The binder covered a mixed surface on a NIPSNAP domain-containing protein from Ktedonobacterales: one face of a helix, bearing both polar and nonpolar side chains, and the proline-rich loop that follows it. All structures and binding effects described here were predicted by computation, and none was measured in a laboratory.

Target sequence: MIITHIQYTVRAEYAAENQKYIRRILEDLRTLGRTDIGSSIFVKEDGKTFLHFLFCEHEEAEQTFFQLGSLQAWRTALVESSPEVPLTAPTRLSVVGSTAKLL

Starting design, a 74-residue minibinder: QSRKEIERRIRNAREYRRLAKKVYKGIRTRDFSRKEARELLARLWNLMKKAKRDPELFNRIWNLWEEFSKVVAQ

Backbone model:
């Protein structure tokens, strides 16, 4: 399983728009109907720091996700919004354990 | 597309080529300070903003920015 994490902080006035782009990504992912791709996206209590987790069983699933047009739209809008803290490099995570299914 | 848009795309492509040479050298040699790395990453980000209407160039910049950010994080 490939697990990827990114984090960034948007301007407060952009936070609602960022969530709109995120919902479009998640809708597209649901429409794909793939059981080997999952995503969980969170916002911190400040309302503007976002954490994205992507779960893929293998590289082909990961590449399918990266080709989504809604992901490209989100990238373009995020860059234009001039976030307070830009994305960090994606980090790979290893599972220590989970009480729920990750996929 | 207007003459101004064509000129903008040409300027951005030239800036990309110059910036990419520096970034790829950094990836190959790993010879850069933390400050130099931050400056290069910021320049890539700003160039992405300038290239918002040029999807092909935007994607090239994004991919290079991502590749370099992974090297910097090591």
């Amino acid at each position: 399983m490939i697990i990827t994490h990114i984090q960034y902080t948007v301007r407060a006035e952009y936070a609602a728009e960022n969530q709109k782009y995120i919902r479009r990504i998640l809708e597209d992912l649901r429409t794909l109907g793939r059981t080997d791709i999952g995503s969980s996206i969170f916002v911190k209590e400040d309302g503007k720091t976002f954490l994205h987790f992507l779960f893929c069983e293998h590289e082909e699933a990961e590449q399918t996700f990266f080709q989504l047009g809604s992901l490209q739209a989100w990238r373009t809008a995020l860059v234009e919004s001039s976030p307070e803290v830009p994305l960090t490099a994606p980090t790979r995570l290893s599972v220590v354990g989970s009480t729920a299914k990750l996929l | 597309q207007s003459r101004k848009e064509i000129e903008r795309r040409i300027r951005n492509a030239r800036e990309y080529r110059r910036l990419a040479k520096k970034v790829y050298k950094g990836i190959r040699t790993r010879d850069f300070s933390r400050k130099e790395a931050r400056e290069l990453l910021a320049r890539l980000w700003n160039l992405m903003k300038k290239a918002k209407r040029d999807p092909e160039l935007f994607n090239r910049i994004w991919n290079l920015w991502e590749e370099f950010s992974k090297v910097v994080a090591q």

At the outset, the binder's second helix laid Trp45, Met48 and Lys49 against the target's Val79. Trp45 also reached target Pro83 and Leu87, and Lys49 hydrogen-bonded to target Ser82. From the next loop, binder Lys52 formed a salt bridge with target Glu80. On the binder's third helix, Phe58 and Trp62 covered target Arg75 and Val79, Asn59 hydrogen-bonded to target Gln72, and Trp65, Glu66, Ser69 and Lys70 lined the target's loop from Leu87 to Pro90.

Each candidate was made by mutating the incumbent, the best design up to that point, and was compared with it. Mutations always refer to the binder and were carried forward only if the candidate won.

## Candidate 1

A42N + W65Y improved predicted binding. Position 42, on the second helix, had no lasting contact with the target before or after. On the third helix, Trp65 had rested against target Leu87, whereas the smaller Tyr65 only grazed Pro86 and Leu87. Meanwhile, binder Trp62 gained a contact with target Trp74. A smaller ring may have let its neighbor settle more closely, although neither mutation was tested alone. This candidate became the incumbent.

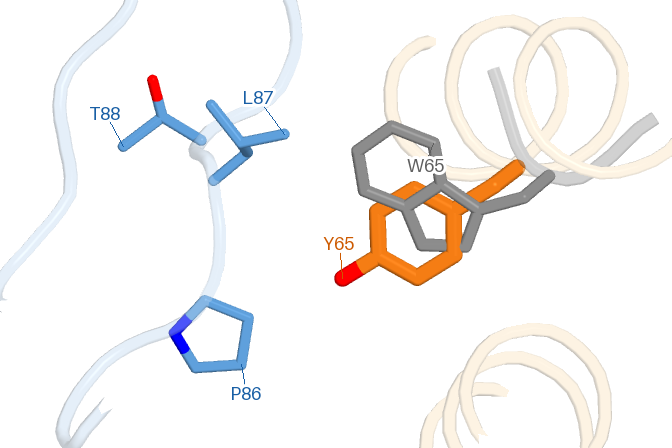
W65Y is shown near target Pro86, Leu87 and Thr88, with the old side chain in gray, the new one in orange and target residues in blue. In every panel, a dashed line is a polar contact in that particular model; a bond that most other predictions lack is treated as absent in the text.

## Candidate 2

With Q1H + K4E + R34K + P55I, predicted affinity increased. The first three positions stayed clear of the target. Pro55, on the third helix, had also made no lasting contact, but Ile55 lay against target Gln72, and binder Trp45 gained a hydrogen bond to the backbone of target Val79. Isoleucine's branched hydrocarbon can cover the nonpolar stem of a glutamine, a plausible but unisolated source of the gain. All four mutations joined the incumbent.

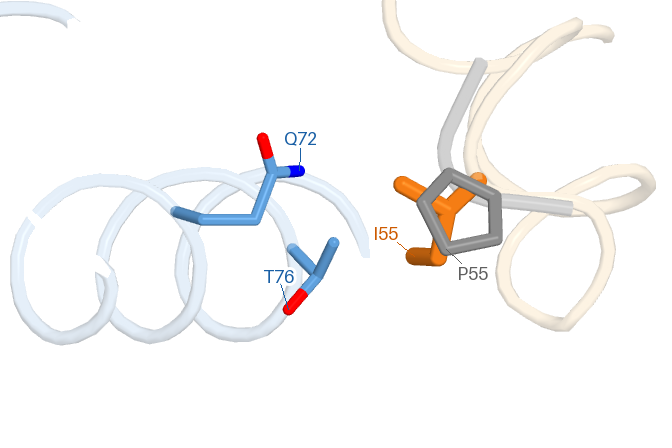
P55I is shown beside target Gln72 and Thr76.

## Candidate 3

K49G + A51S was predicted to bind much more weakly. In the incumbent, Lys49 lay along target Val79 and Glu80 and hydrogen-bonded to Ser82, while binder Ala51 made no lasting contact. The candidate could not be placed reliably on the target. Glycine removes both lysine's hydrocarbon stem and its polar tip, and it tends to destabilize helices, so K49G was the likelier cause. Both mutations were discarded.

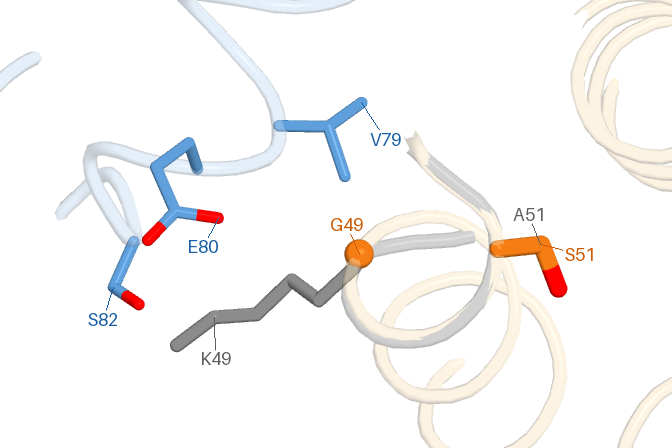
K49G + A51S is overlaid on the incumbent's pose, with target Val79, Glu80 and Ser82.

## Candidate 4

Predicted binding was greatly reduced by K49D + Y65W + E66F + A73D. The binder adopted a different pose, with Asp49 out of contact. Its Trp65 now met target Gln63, Phe66 and Gln67, its own Phe66 met target Gln67, Gly69 and Gln72, and its Asp73 brushed target Gln67. A short, negative aspartate may have been unwelcome near target Glu80, and the aromatic contacts formed elsewhere evidently did not compensate.

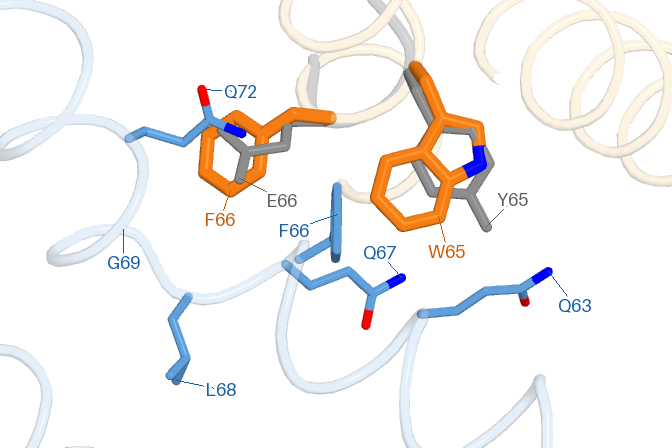
E66F and Y65W are shown with the old binder overlaid on the new pose, near target Gln63, Phe66, Gln67, Leu68, Gly69 and Gln72.

## Candidate 5

For W45R + K49L + K70D + A73M, predicted affinity fell sharply. No dependable model of the complex emerged. Binder Trp45 had spanned target Val79, Pro83 and Pro86, a nonpolar patch probably better suited to a broad ring than to charged, flexible arginine. Leucine at binder position 49 kept hydrocarbon but could not hydrogen-bond to target Ser82. K70D also shortened a side chain that had touched target Pro90.

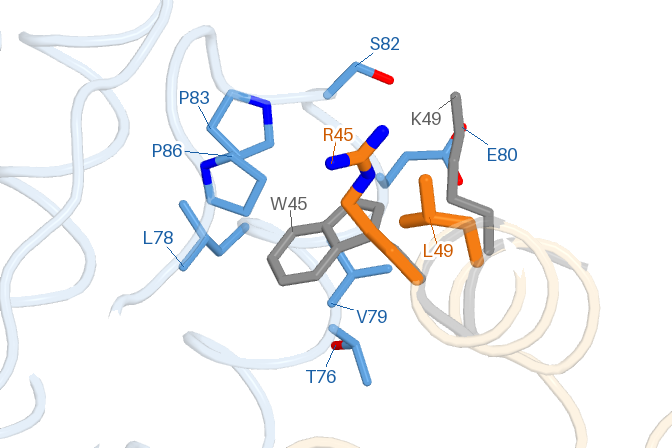
W45R and K49L are overlaid on the incumbent's pose, with target Thr76, Leu78, Val79, Glu80, Ser82, Pro83 and Pro86.

## Candidate 6

M48W + K52R greatly reduced predicted binding. The candidate's position on the target was uncertain. Binder Met48 had shared target Val79 with several neighbors, so a rigid tryptophan may have crowded a space that suited flexible methionine. Arginine preserved the positive charge that binder Lys52 had offered target Glu80, but with a larger, flatter tip. Either change could have contributed.

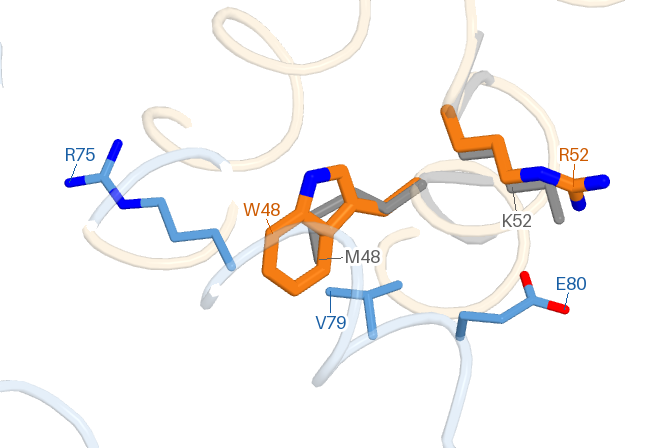
K52R and M48W are overlaid on the incumbent's pose, with target Arg75, Val79 and Glu80.

## Candidate 7

The candidate carrying K49R + E66S + K70E + A73K was predicted to bind far more weakly. It lacked a trustworthy bound arrangement. Arginine retained the charge at binder position 49, though perhaps not lysine's fit against target Val79, Glu80 and Ser82. Binder Glu66 and Lys70, both touching target Pro90, changed at the same time, so the result did not show whether arginine alone would be tolerated.

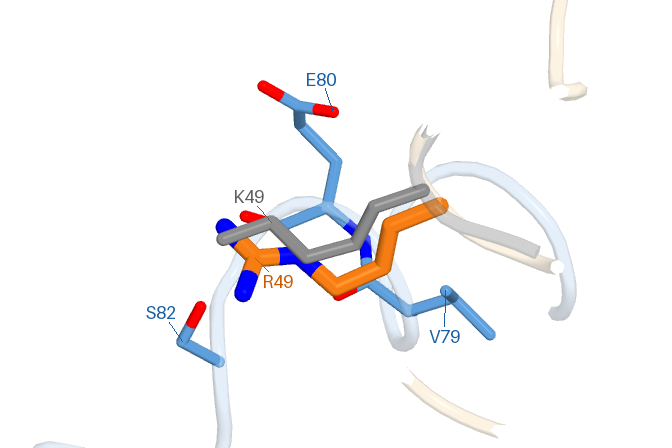
K49R is overlaid on the incumbent's pose, with target Val79, Glu80 and Ser82.

## Candidate 8

W45Y + M48L + K52E + E66Q brought a large decrease in predicted affinity. The prediction gave no reliable placement. Tyrosine and leucine are conservative replacements, but they reshaped two binder side chains around target Val79 at once. K52E was more drastic: it put a negative charge where the binder had formed a salt bridge with target Glu80, probably turning attraction into repulsion.

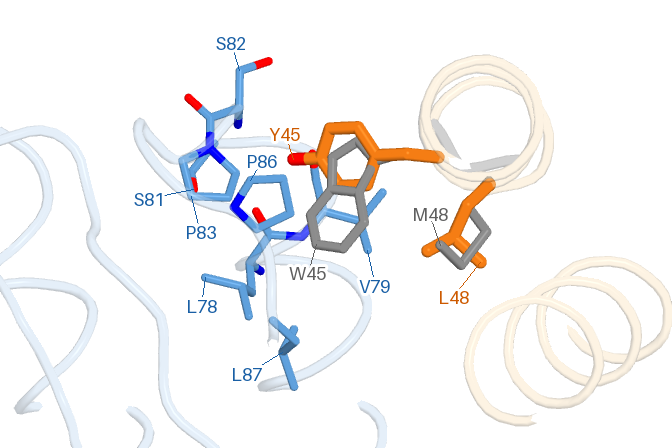
W45Y and M48L are overlaid on the incumbent's pose, with target Leu78, Val79, Ser81, Ser82, Pro83, Pro86 and Leu87.

## Candidate 9

After F58L + W62D, predicted binding was much weaker. No convincing complex was obtained. Binder Phe58 had covered target Arg75, Thr76 and Val79, and Trp62 had touched target Trp74, Arg75, Val79 and Leu87. Aromatic faces can lie against both aliphatic groups and the long side chain of arginine. Aspartate might seem a natural partner for target Arg75, but it would leave the nonpolar surroundings uncovered.

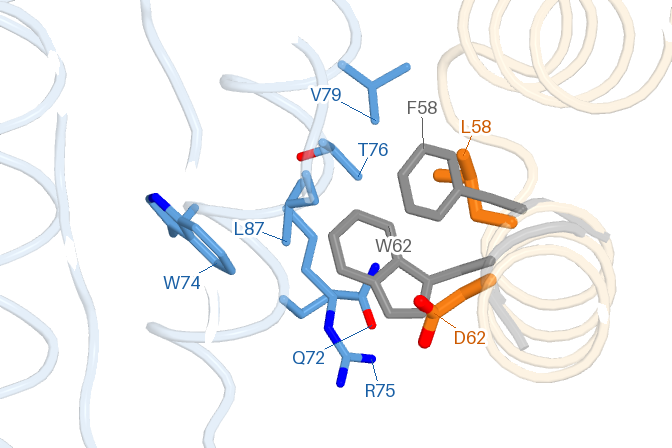
W62D and F58L are overlaid on the incumbent's pose, with target Gln72, Trp74, Arg75, Thr76, Val79 and Leu87.

## Candidate 10

R28E + K49G + I55E + Y65F lowered predicted affinity steeply. Its binding mode was unresolved. Binder Arg28 had been away from the interface, and Y65F removed only a hydroxyl at the edge. The likelier liabilities were losing the Lys49 side chain, as in candidate 3, and replacing the nonpolar Ile55 beside target Gln72 with a charged residue.

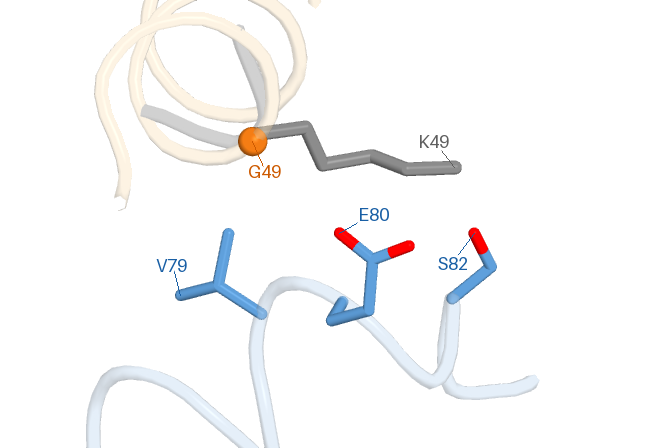
K49G is overlaid on the incumbent's pose, with target Val79, Glu80 and Ser82.

## Candidate 11

I55P + Y65W, which restored two starting residues, was predicted to bind much more weakly. Binder Trp65 regained its contact with target Leu87, but Pro55 no longer reached target Gln72. The losses spread: binder Trp45 gave up its hydrogen bond to the Val79 backbone and its contact with Pro86 on the target, and binder Lys49 no longer lay against target Glu80. Ile55, Tyr65 or both thus appeared to help seat the second helix as well as their own.

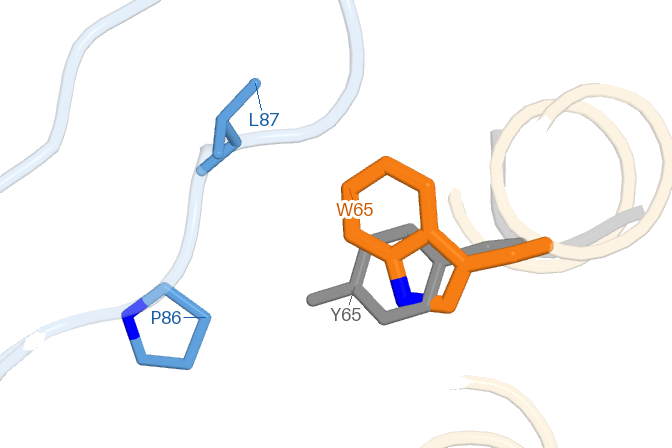
Y65W is shown beside target Pro86 and Leu87.

## Candidate 12

Predicted affinity dropped heavily with F58L + N59D + W62I + A73I. The binder could not be docked with confidence. Unlike candidate 9, this one kept positions 58 and 62 hydrophobic, suggesting that ring size and shape mattered too around target Arg75 and Val79. However, N59D also altered the binder's hydrogen-bond partner for target Gln72, so the lost rings could not be assigned all the blame.

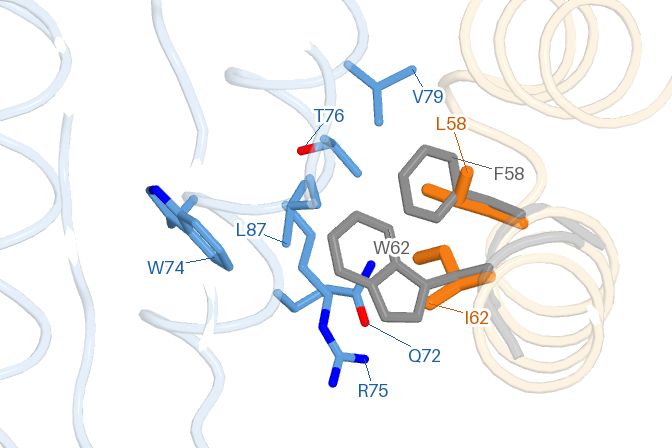
W62I and F58L are overlaid on the incumbent's pose, with target Gln72, Trp74, Arg75, Thr76, Val79 and Leu87.

## Candidate 13

K49F + K52M + I55E + Y65E left predicted binding greatly reduced. Its contacts could not be assigned reliably. Phenylalanine and methionine could supply neither the hydrogen bond to target Ser82 nor the salt bridge to target Glu80, while the new glutamates put charges at binder positions that had been neutral. The exchange probably mismatched polarity on both helices.

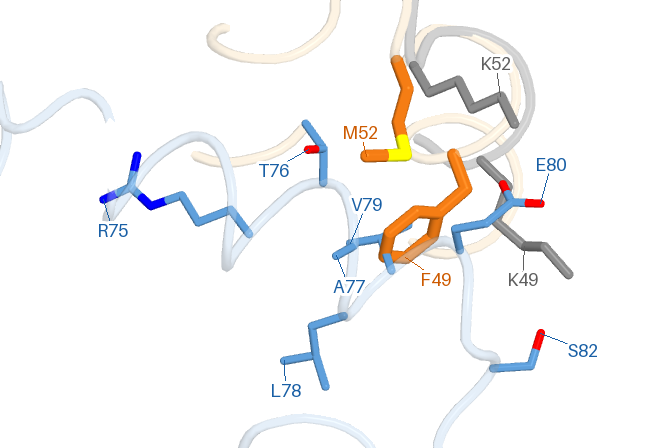
K49F and K52M are overlaid on the incumbent's pose, with target Arg75, Thr76, Ala77, Leu78, Val79, Glu80 and Ser82.

## Candidate 14

With G26L + K52R + E66S + K70E, the binder was predicted to bind far more weakly. Its Arg52 only skimmed target Thr76 and Glu80, without the former salt bridge, so keeping the charge had not kept the interaction. Binder Ser66 still touched target Pro90, but Glu70 made just glancing contact with target Ala89 and Pro90. Leu26, on the binder's first helix, stayed off the target. The loosened contacts plausibly contributed to the loss.

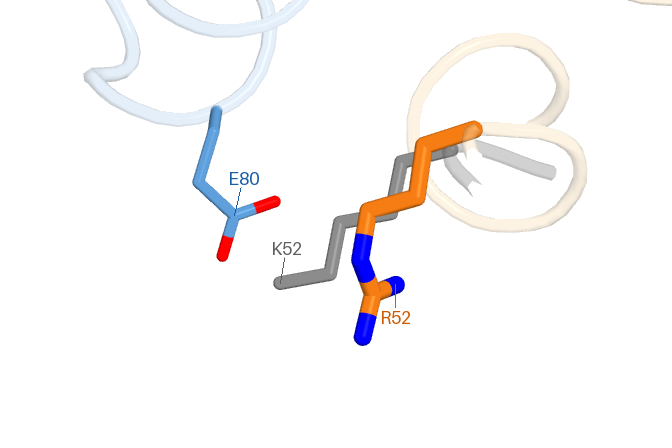
K52R is shown beside target Glu80.

## Candidate 15

F58L + N59D + E66Q + K70E markedly decreased predicted affinity. The complex was too uncertain to interpret. Binder Trp62 was retained, but leucine offered less surface than Phe58 to target Arg75, Thr76 and Val79. Aspartate, unlike Asn59, had no side-chain hydrogen to donate to target Gln72. Both may have mattered, as may the changes facing target Pro90.

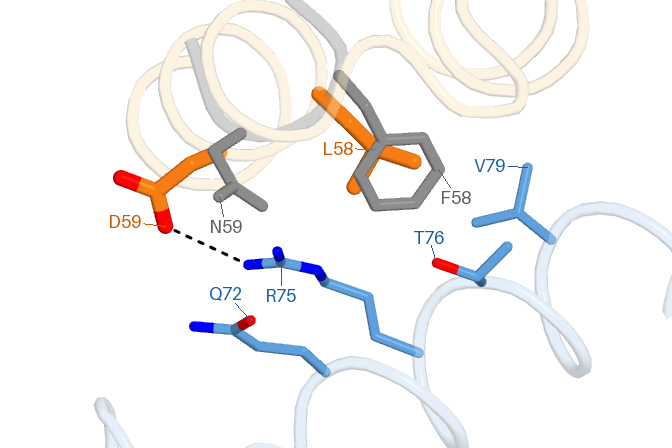
F58L and N59D are shown with target Gln72, Arg75, Thr76 and Val79.

## Candidate 16

Predicted binding was far weaker for W45D + S69I. No well-defined pose was found. Aspartate would replace the binder's broad Trp45 ring with a small charged group against target Val79, Pro83 and Pro86, and could not donate a side-chain hydrogen bond to the Val79 backbone. Isoleucine may also have been too bulky where binder Ser69 had met target Ala89.

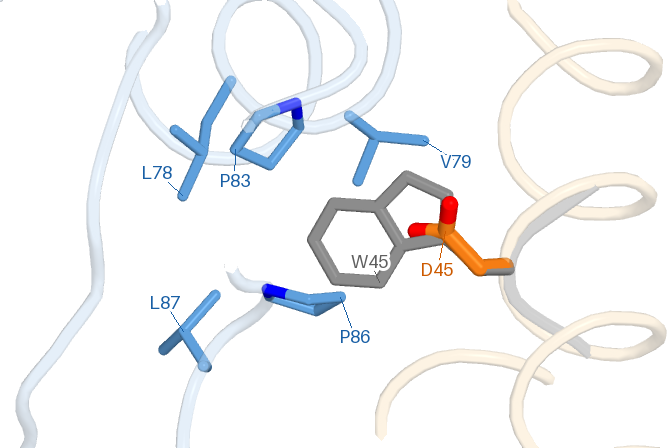
W45D is overlaid on the incumbent's pose, with target Leu78, Val79, Pro83, Pro86 and Leu87.

## Candidate 17

K49P + F58I caused a steep fall in predicted affinity. The binder shifted to another pose, in which its Ile58 touched target Ala89 and its Pro49 brushed target Pro90. Both positions had previously contacted target Val79. Proline can disrupt a helix and isoleucine lacks a flat ring, so the pair probably undermined the fit around that valine from two sides.

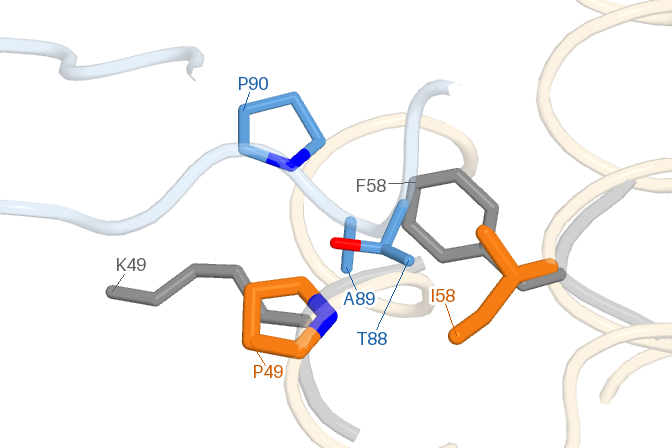
F58I and K49P are shown with the old binder overlaid on the new pose, near target Thr88, Ala89 and Pro90.

## Candidate 18

F58H + Y65F + E66K + S69G was predicted to bind much more weakly. Its placement was unreliable. Histidine kept a ring at binder position 58, but a smaller, more polar one that probably covered target Thr76 and Val79 less well. The other mutations reversed a charge beside target Pro90, removed a side chain beside target Ala89 and dropped the binder's Tyr65 hydroxyl, so no single cause could be identified.

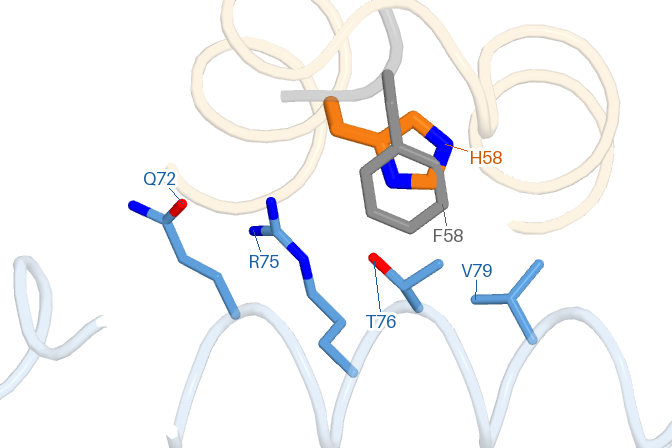
F58H is shown with target Gln72, Arg75, Thr76 and Val79.

## What the predictions favored

Candidate 2 was the best design overall, carrying Q1H + K4E + R34K + A42N + P55I + W65Y relative to the start. It was predicted to bind much more tightly than the starting design, with a confidently modelled interface.

Final sequence: HSREEIERRIRNAREYRRLAKKVYKGIRTRDFSKKEARELLNRLWNLMKKAKRDIELFNRIWNLYEEFSKVVAQ

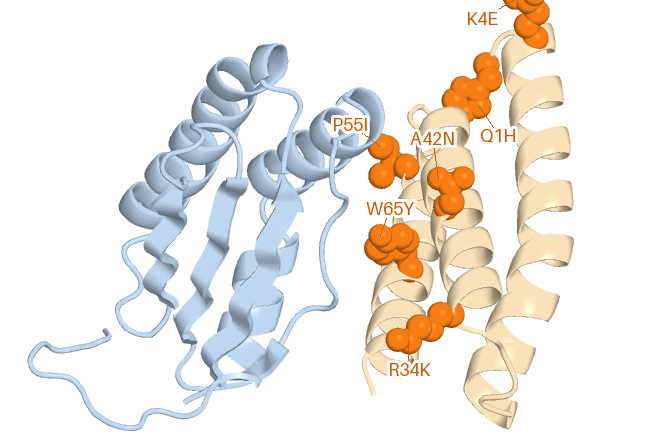
The final complex is shown with the target in pale blue, the binder in pale orange and side chains that differ from the start as orange spheres.

The predictions favored a binder that enclosed target Val79 with large nonpolar side chains: Trp45, with its backbone hydrogen bond and reach to the target's prolines, flexible Met48, and aromatic Phe58 and Trp62, which also covered target Arg75. Beside this core, they favored lysines at binder positions 49 and 52, serving target Ser82 and Glu80. Target Gln72 was best met by nonpolar Ile55 and the amide of Asn59. Along the target's loop, the preferred binder had Tyr65 at the margin, small Ser69 against Ala89, and Glu66 and Lys70 against Pro90.

Because mutations always came in groups, these preferences were inferred from combinations. The predictions argued against shrinking or charging the binder's core aromatics, replacing its Lys49, placing acids near target Glu80, and assuming that arginine could stand in for lysine.